Scientist: The target is the phosphocarrier protein NPr from Alphaproteobacteria: MPTRRFEIVNEKGLHARASARFVETVELFDARARVARDGLVAEGDSLMGLLMLTASRGTTIEVEASGAEAEAMLDALGELIATRFGEEM

The starting antibody Fv, numbered sequentially along each chain, is: VH: QVQLQQSGPRLVRPSQTLSLTCAISGDSVTTIVYVWSWIRQSPSRGLEWLGRTFYHEEWYNDYAVSVKSRITVNPDTSRNQFTLQLNSVTPEDTALYYCARSSISRRYFGSNYFEYWGQGTLVTVSS VL: QSALTQPASVSGSPGQSITISCTGTSSDVRLRHDVNWYQQHPDKAPKVLLYEDSKRPSGVSSRFSGSKSGNTASLTISGLQAEDQADYHCSSRLGSNSWVFGGGTKLTVL

Backbone model:
């Protein structure tokens, strides 16, 4: 199962809007994502779970993917995070 | 100790709105790790999750596809309760309605189960 | 039709073990998420027996155990007792933001 680490770079981190964009991206693919931070784990398609991770700017999340499109999903998530979830800061 | 106390009418006419209230004692409706749901049970459909509300900086809702066009679940923080509104009811909405609180693991947020349940309210939709 | 299939009824004698299955009914409703189990006696609200496939809340007897393999979850009740006579429901997450229950299994203790 492919796993990647991503550093959160947007000012607000995985707040409500960013987490919603993360969920939307995961749901585009025939894949599943588990997202971890400091021993906390959320499903990548769970808005509530992602919010509870409290992943602020500068923290690293680990995404473990499974399913037919796991690598494509991880590529899309990497781009989403690197572009700050579409936020200016 | 946590208690969920339901109230609301037991008979609703077709096409009207079903409204139920779940009063919470022993917890706050705004507690971040708690999720507040409505579930119903009927002989033909069994247990059926309807929707939820939860608070994280602001209020969020999720609704079952089967009722999403007709349902609203609202918190009432001043009275420490949450409500169900189900619009345009038909006899198929006749059921025993429960409110429930989900209890989740502190470290794995994918785990979500209904630990506390209200007493149940049998609602009949009939002319 | 429920997205989770349970047998309509099962029976057993006191002291025996019984198992109740819960199976996803399509590829879109695979048991990829945790399965919870609820016990419901007549005229009462359901009570959680197991969560996260096999974990027991405080106060639930170790006679209740759970497992999941592939697309099937199982609840096993060992040392069957008269008070175990009830309806049993499995539940799991369906997609990102919803939950589904199995159709329920009536357990009769002979």
């Amino acid at each position: 199962m492919p796993t990647r680490r991503f550093e959160i770079v947007n000012e607000k981190g995985l707040h409500a809007r960013a987490s919603a964009r993360f969920v939307e991206t995961v749901e585009l693919f025939d894949a599943r994502a588990r997202v971890a931070r400091d021993g906390l784990v959320a499903e990548g398609d769970s808005l509530m779970g992602l919010l509870m991770l409290t992943a602020s700017r500068g923290t690293t999340i680990e995404v473990e993917a499974s399913g037919a499109e796991a690598e494509a999903m991880l590529d899309a998530l990497g781009e989403l995070i690197a572009t700050r979830f579409g936020e200016e800061m | 100790q946590v208690q969920l106390q339901q109230s609301g009418p037991r008979l609703v006419r077709p096409s009207q709105t079903l409204s139920l209230t779940c009063a919470i004692s022993g917890d706050s409706v705004t507690t971040i790790v708690y999720v507040w749901s409505w579930i119903r049970q009927s002989p033909s459909r069994g247990l059926e999750w309807l929707g939820r509300t939860f608070y994280h900086e602001e209020w969020y809702n999720d609704y079952a596809v089967s009722v999403k066009s007709r349902i609203t679940v609202n918190p009432d923080t001043s009275r420490n309760q949450f409500t169900l509104q189900l619009n345009s009811v038909t006899p198929e909405d006749t059921a025993l309605y429960y409110c429930a609180r989900s209890s989740i693991s502190r470290r794995y947020f994918g785990s979500n189960y209904f630990e506390y349940w209200g007493q149940g309210t049998l609602v009949t939709v009939s002319s | 039709q429920s997205a989770l299939t349970q047998p309509a009824s099962v029976s057993g004698s006191p002291g025996q073990s019984i198992t109740i299955s819960c199976t996803g009914t399509s590829s879109d409703v695979r048991l990829r998420h945790d399965v919870n189990w609820y016990q419901q006696h007549p005229d009462k609200a359901p009570k959680v027996l197991l969560y996260e496939d096999s974990k027991r809340p405080s106060g639930v007897s170790s006679r209740f155990s759970g497992s999941k393999s592939g697309n099937t979850a199982s609840l096993t009740i060992s040392g069957l007792q008269a008070e175990d006579q009830a309806d049993y429901h499995c539940s799991s997450r369906l997609g990102s933001n919803s939950w589904v229950f199995g159709g329920g299994t009536k357990l009769t203790v002979l």

All structures and binding effects are predictions rather than measurements, and may be mistaken.

What happens with VH His56→Val and Arg107→Phe?

Colleague: The pair is predicted to be tolerated, without a gain, so the parent sequence stays. VH Val56 touches target Leu51, but no longer Met52. VH Phe107 keeps arginine's hydrogen bond to target Val41, which joins the backbones and needs no particular side chain.

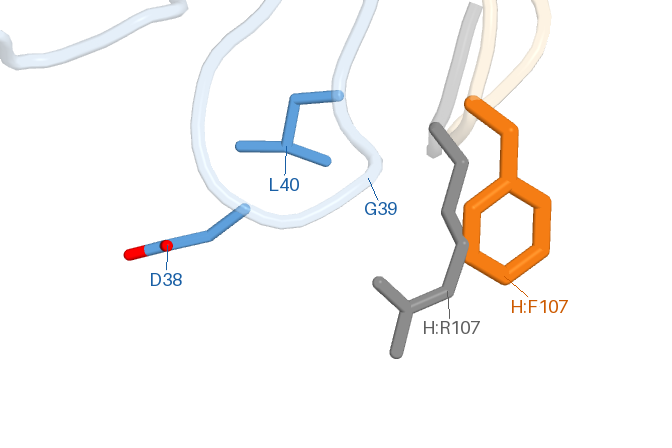
VH Arg107→Phe, with the old side chain gray, the new one orange, and target Asp38, Gly39 and Leu40 blue. Here and below, any dashes link polar atoms that lie close in one sampled model; a bond that most other predictions lack is treated as absent in the text.

Scientist: What about VH Ile32→Val with His56→Ile?

Colleague: Predicted binding is about the same, and neither is kept. VH Val32 still meets target Met52, and VH Ile56 covers target Leu51 and Met52 as histidine does. This hydrophobic helical surface seems to accept several shapes.

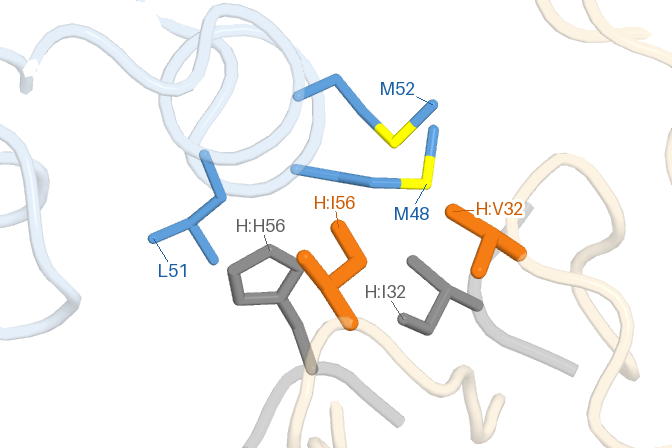
VH Ile32→Val and His56→Ile beside target Met48, Leu51 and Met52.

Scientist: And VH Tyr108→Phe with Phe109→Val?

Colleague: That design is predicted to bind more weakly. In the parent sequence, VH Tyr108 hydrogen-bonds to target Glu43, while VH Phe109 lies against target Leu40, Gly49 and Met52. The new complex cannot be placed reliably, so blaming the lost hydroxyl or reduced bulk is only an inference.

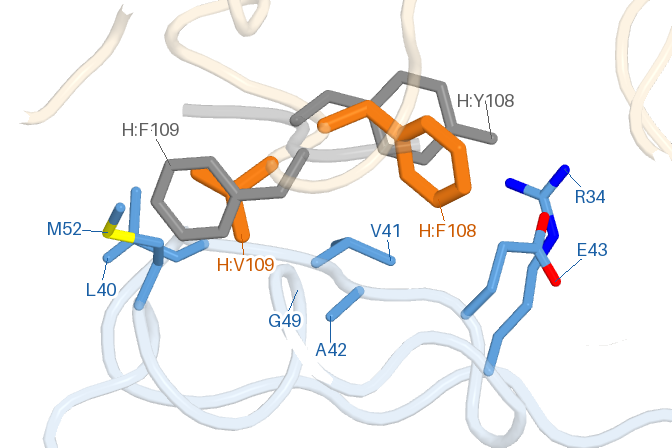
VH Tyr108→Phe and Phe109→Val near target Leu40, Val41, Glu43 and Met52.

Scientist: How do VH Arg106→Trp and Phe109→Tyr fare?

Colleague: They are predicted to be damaging. VH Arg106 only grazes target Leu40, and the new contacts are uncertain. Tryptophan might crowd the loop, or tyrosine's hydroxyl might sit badly in phenylalanine's nonpolar surroundings.

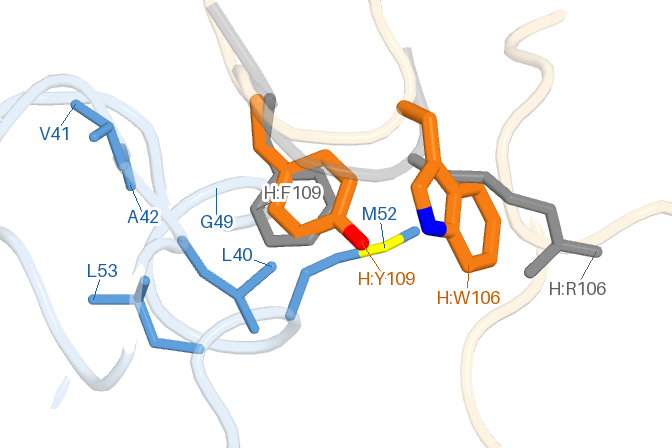
VH Arg106→Trp and Phe109→Tyr with target Leu40, Gly49, Met52 and Leu53.

Scientist: What do VH Ile104→Pro and VL Gly95→Arg do?

Colleague: The modelled interaction gets stronger, and both enter the parent sequence. VH Pro104 gives up isoleucine's contact with target Met48. Where glycine only brushes target Asp45, VL Arg95 rests against target Glu27 and hydrogen-bonds to the backbone of target Val26, Phe29 and Ala31, although VL Ser96 loses its bond to target Glu27. Arginine suits the exposed carbonyls at a helix end, which may explain the gain, but proline could contribute too.

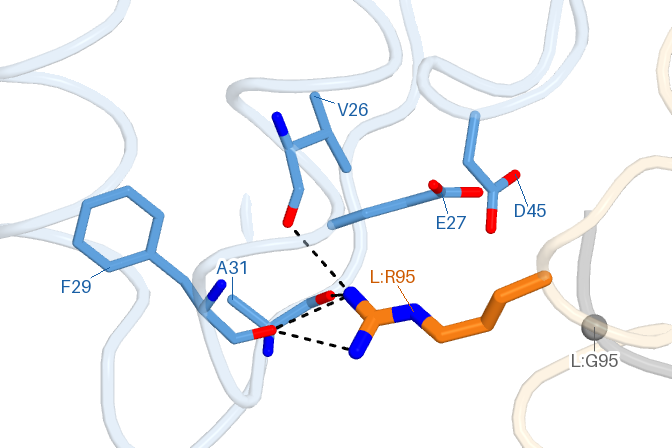
VL Gly95→Arg among target Val26, Glu27, Phe29, Ala31 and Asp45.

Scientist: What comes of VH Gly110→Asn with VL Ser96→Asn?

Colleague: It is a far poorer predicted binder, with no dependable structure. In the parent sequence, VH Gly110 skims the target strand from Val41 to Glu43, and VL Ser96 lightly touches target Glu27. The VH loop may need glycine's small size or flexibility, though either substitution could be responsible.

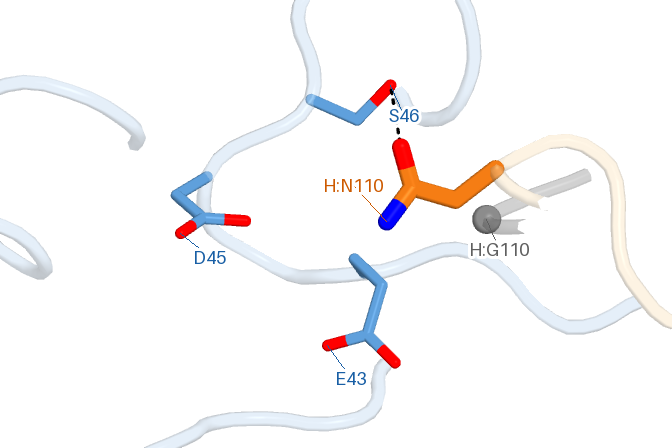
VH Gly110→Asn near target Glu43, Asp45 and Ser46.

Scientist: And VH Ile32→Leu with Tyr60→Asp?

Colleague: The modelled interaction gets much weaker. Beforehand, VH Ile32 contacts target Met52, and VH Tyr60 covers target Ala16, Leu47 and Leu51. The new arrangement is unresolved, but replacing a ring with a short, charged side chain beside that hydrophobic patch is plausibly costly.

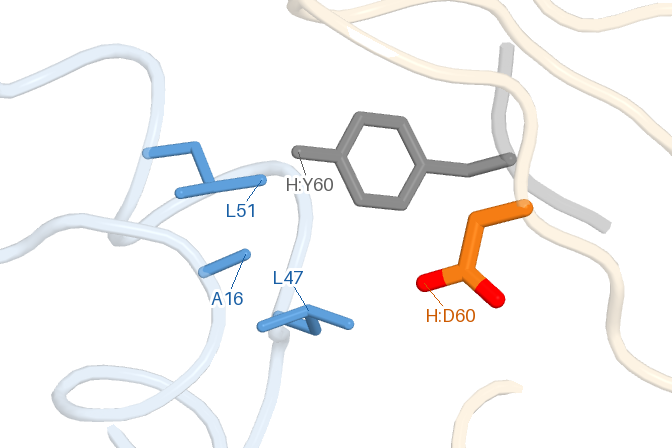
VH Tyr60→Asp beside target Ala16, Leu47 and Leu51.

Scientist: What does VH Val33→Gly do alone?

Colleague: It is predicted to be advantageous and is carried forward. Valine only grazes target Met52, and glycine is similarly peripheral to target Met48 and Met52. Elsewhere, VH Phe109 gains target Leu53, while VH Arg107 loses its contacts with target Gly39. The local contacts don't explain the gain; perhaps the loops settle differently.

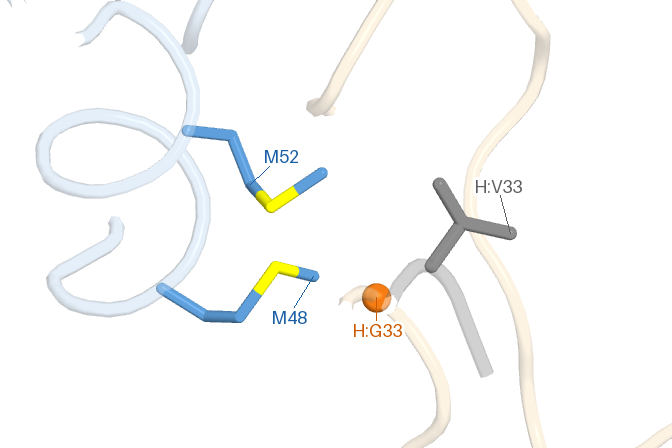
VH Val33→Gly near target Met48 and Met52.

Scientist: How about VH Tyr108→Arg?

Colleague: This design is predicted to bind more weakly. Tyrosine hydrogen-bonds to target Arg32 and Glu43 and leans on target Val41. Arginine forms a salt bridge with that glutamate but brings positive charge close to target Arg32. VL Asp34 also ends up near the like-charged target Glu43, and VH Arg107 loses its backbone bond to target Val41. These costs seem to outweigh the bridge.

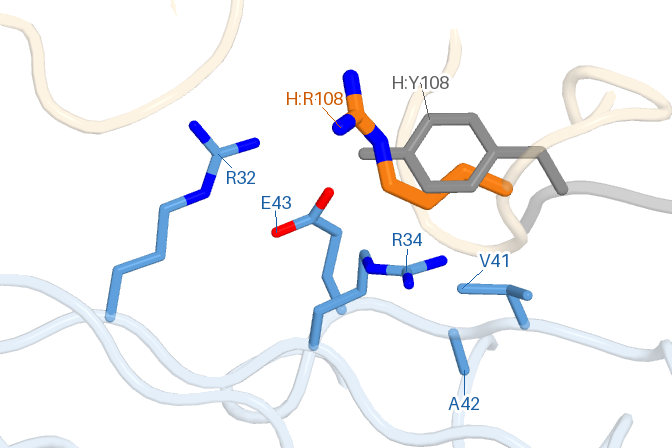
VH Tyr108→Arg with target Arg32, Arg34, Val41 and Glu43.

Scientist: And VH Tyr108→Thr?

Colleague: It too is a poorer predicted binder. Threonine contacts target Val41, Ala42 and Glu43 but lacks tyrosine's hydrogen bonds. Again VL Asp34 approaches target Glu43 and the VH Arg107 backbone bond disappears, and VH Ile32 leaves target Met52. Both replacements suggest that this site prefers a long, uncharged side chain with a polar tip.

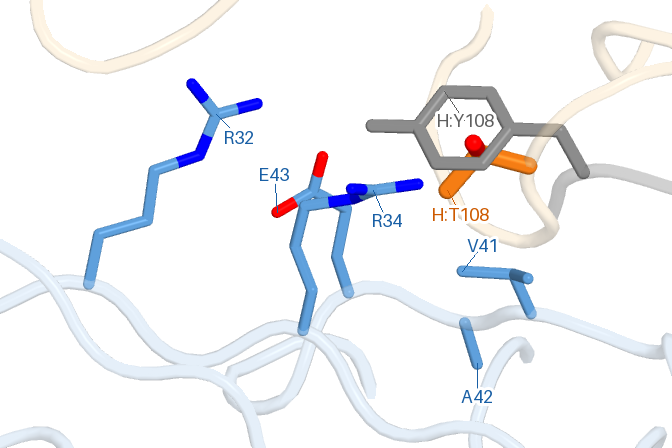
VH Tyr108→Thr with target Arg32, Val41, Ala42 and Glu43.

Scientist: What about VH Gly33→Val with VL Ser96→Lys?

Colleague: The modelled interaction is essentially unchanged, so the parent sequence stands. VL Lys96 keeps serine's backbone hydrogen bond to target Glu27, and VH Val33 just brushes target Met52. Lysine might offset the loss of glycine, but the contacts don't show how.

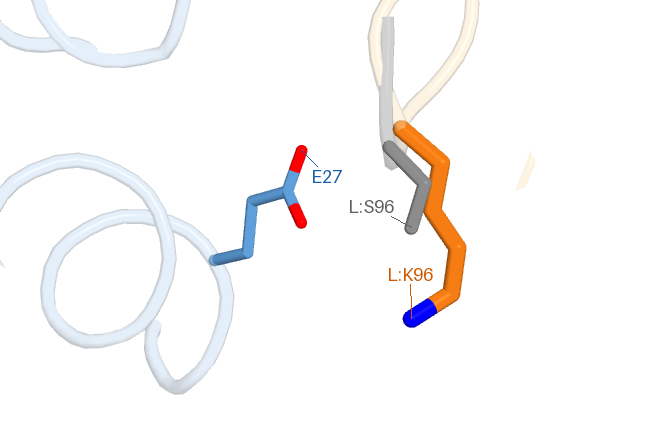
VL Ser96→Lys beside target Glu27.

Scientist: How do VH Tyr34→Ala and Tyr60→Phe fare?

Colleague: The design is predicted to bind more tightly and becomes the parent sequence. VH Phe60 covers target Ala16, Leu47 and Leu51 just as tyrosine does, so the hydroxyl looks dispensable. VH position 34 has no lasting target contact either way. VH Pro104 gains target Met52 as VH Ile32 loses it, and VH Arg107 and Phe109 add packing against target Leu40 and Val41, respectively. Either substitution could drive the improvement.

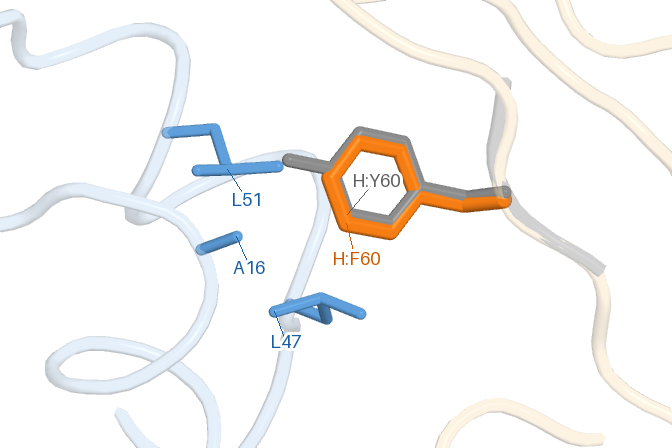
VH Tyr60→Phe beside target Ala16, Leu47 and Leu51.

Scientist: What happens with VH Phe54→Gly and VL Arg30→Gln?

Colleague: They are predicted to be severely damaging. Glycine removes the ring lying against target Leu47 and Met48, and glutamine loses the salt bridge to target Asp30. VH Pro104 also leaves target Met48 and Met52. New contacts, including a salt bridge from VL Asp34 to target Arg32, apparently cannot compensate.

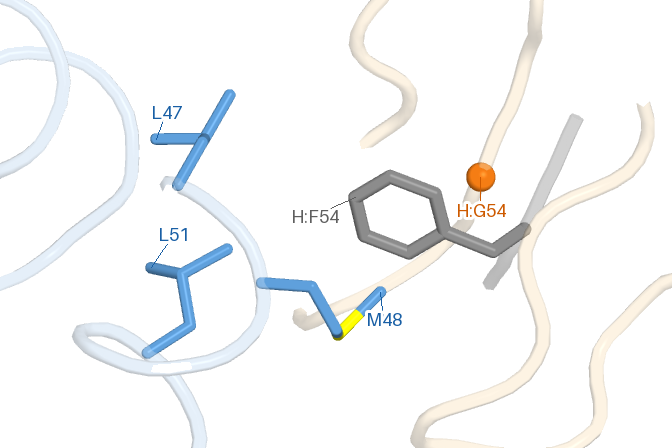
VH Phe54→Gly near target Leu47, Met48 and Leu51.

Scientist: And VL Arg30→Tyr alone?

Colleague: It is predicted to be tolerated, with no advantage, and is not kept. The salt bridge to target Asp30 disappears here too, and tyrosine finds no stable partner. That suggests the missing VH Phe54 ring is the previous design's main problem.

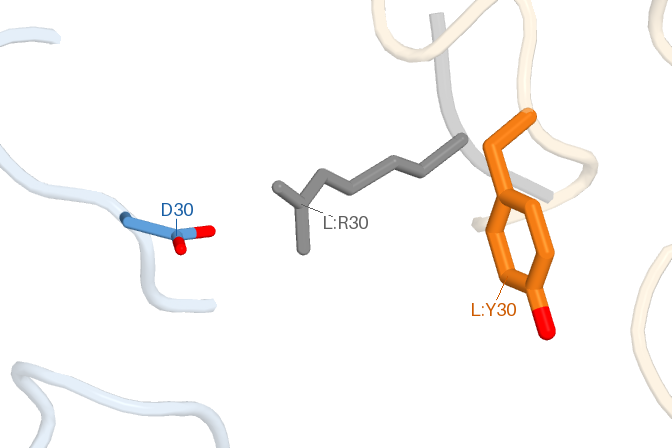
VL Arg30→Tyr beside target Asp30.

Scientist: What do VL Arg95→Gly and Ser96→Phe do?

Colleague: That design is predicted to bind far more weakly. Glycine loses arginine's packing against target Glu27 and its hydrogen bond to the target Phe29 backbone. VL Phe96 keeps the backbone bond to target Glu27 and adds packing there. This fits an important role for VL Arg95, although phenylalanine may carry its own penalty.

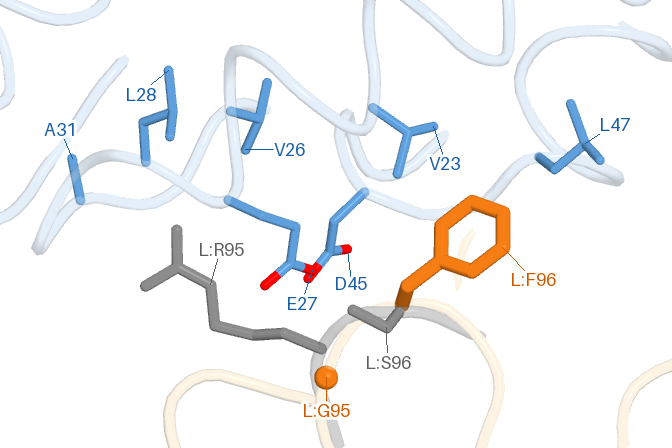
VL Arg95→Gly and Ser96→Phe near target Val26, Glu27, Ala31 and Asp45.

Scientist: Which design ranks highest overall?

Colleague: The one carrying VH Val33→Gly, Tyr34→Ala, Tyr60→Phe and Ile104→Pro with VL Gly95→Arg. It is a far better predicted binder than the start: VH: QVQLQQSGPRLVRPSQTLSLTCAISGDSVTTIGAVWSWIRQSPSRGLEWLGRTFYHEEWFNDYAVSVKSRITVNPDTSRNQFTLQLNSVTPEDTALYYCARSSPSRRYFGSNYFEYWGQGTLVTVSS VL: QSALTQPASVSGSPGQSITISCTGTSSDVRLRHDVNWYQQHPDKAPKVLLYEDSKRPSGVSSRFSGSKSGNTASLTISGLQAEDQADYHCSSRLRSNSWVFGGGTKLTVL

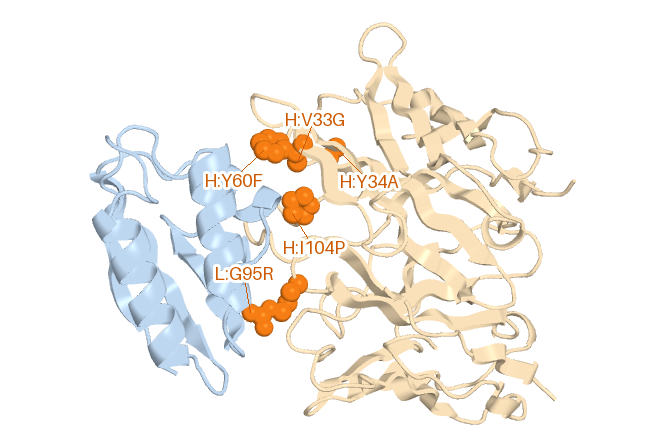
The whole final complex, with the target pale blue, the binder pale orange and side chains that differ from the start as orange spheres.

Scientist: What does this target want from a binder?

Colleague: The predictions favor aromatic rings on its hydrophobic face: VH Phe54 and Phe60 around target Leu47, Met48 and Leu51, and VH Phe109 against target Leu40, Met52 and Leu53. Along the target strand, they favor backbone bonds from VH positions 107 and 109 to target Val41, with VH Tyr108 reaching target Glu43.

On the polar side, the best model has VL Arg95 bonding to the target backbone just beyond a helix, and VL Arg93, never varied here, pairing with target Asp45. Glycine is favored at VH position 33, while support for VH Ala34, Pro104 and Gly110 comes only from paired substitutions. VH positions 32 and 56 and VL position 30 look more permissive.

The predictions argue against stripping away the rings, placing charge on the hydrophobic patch, or trading VH Tyr108 for a short or positively charged side chain.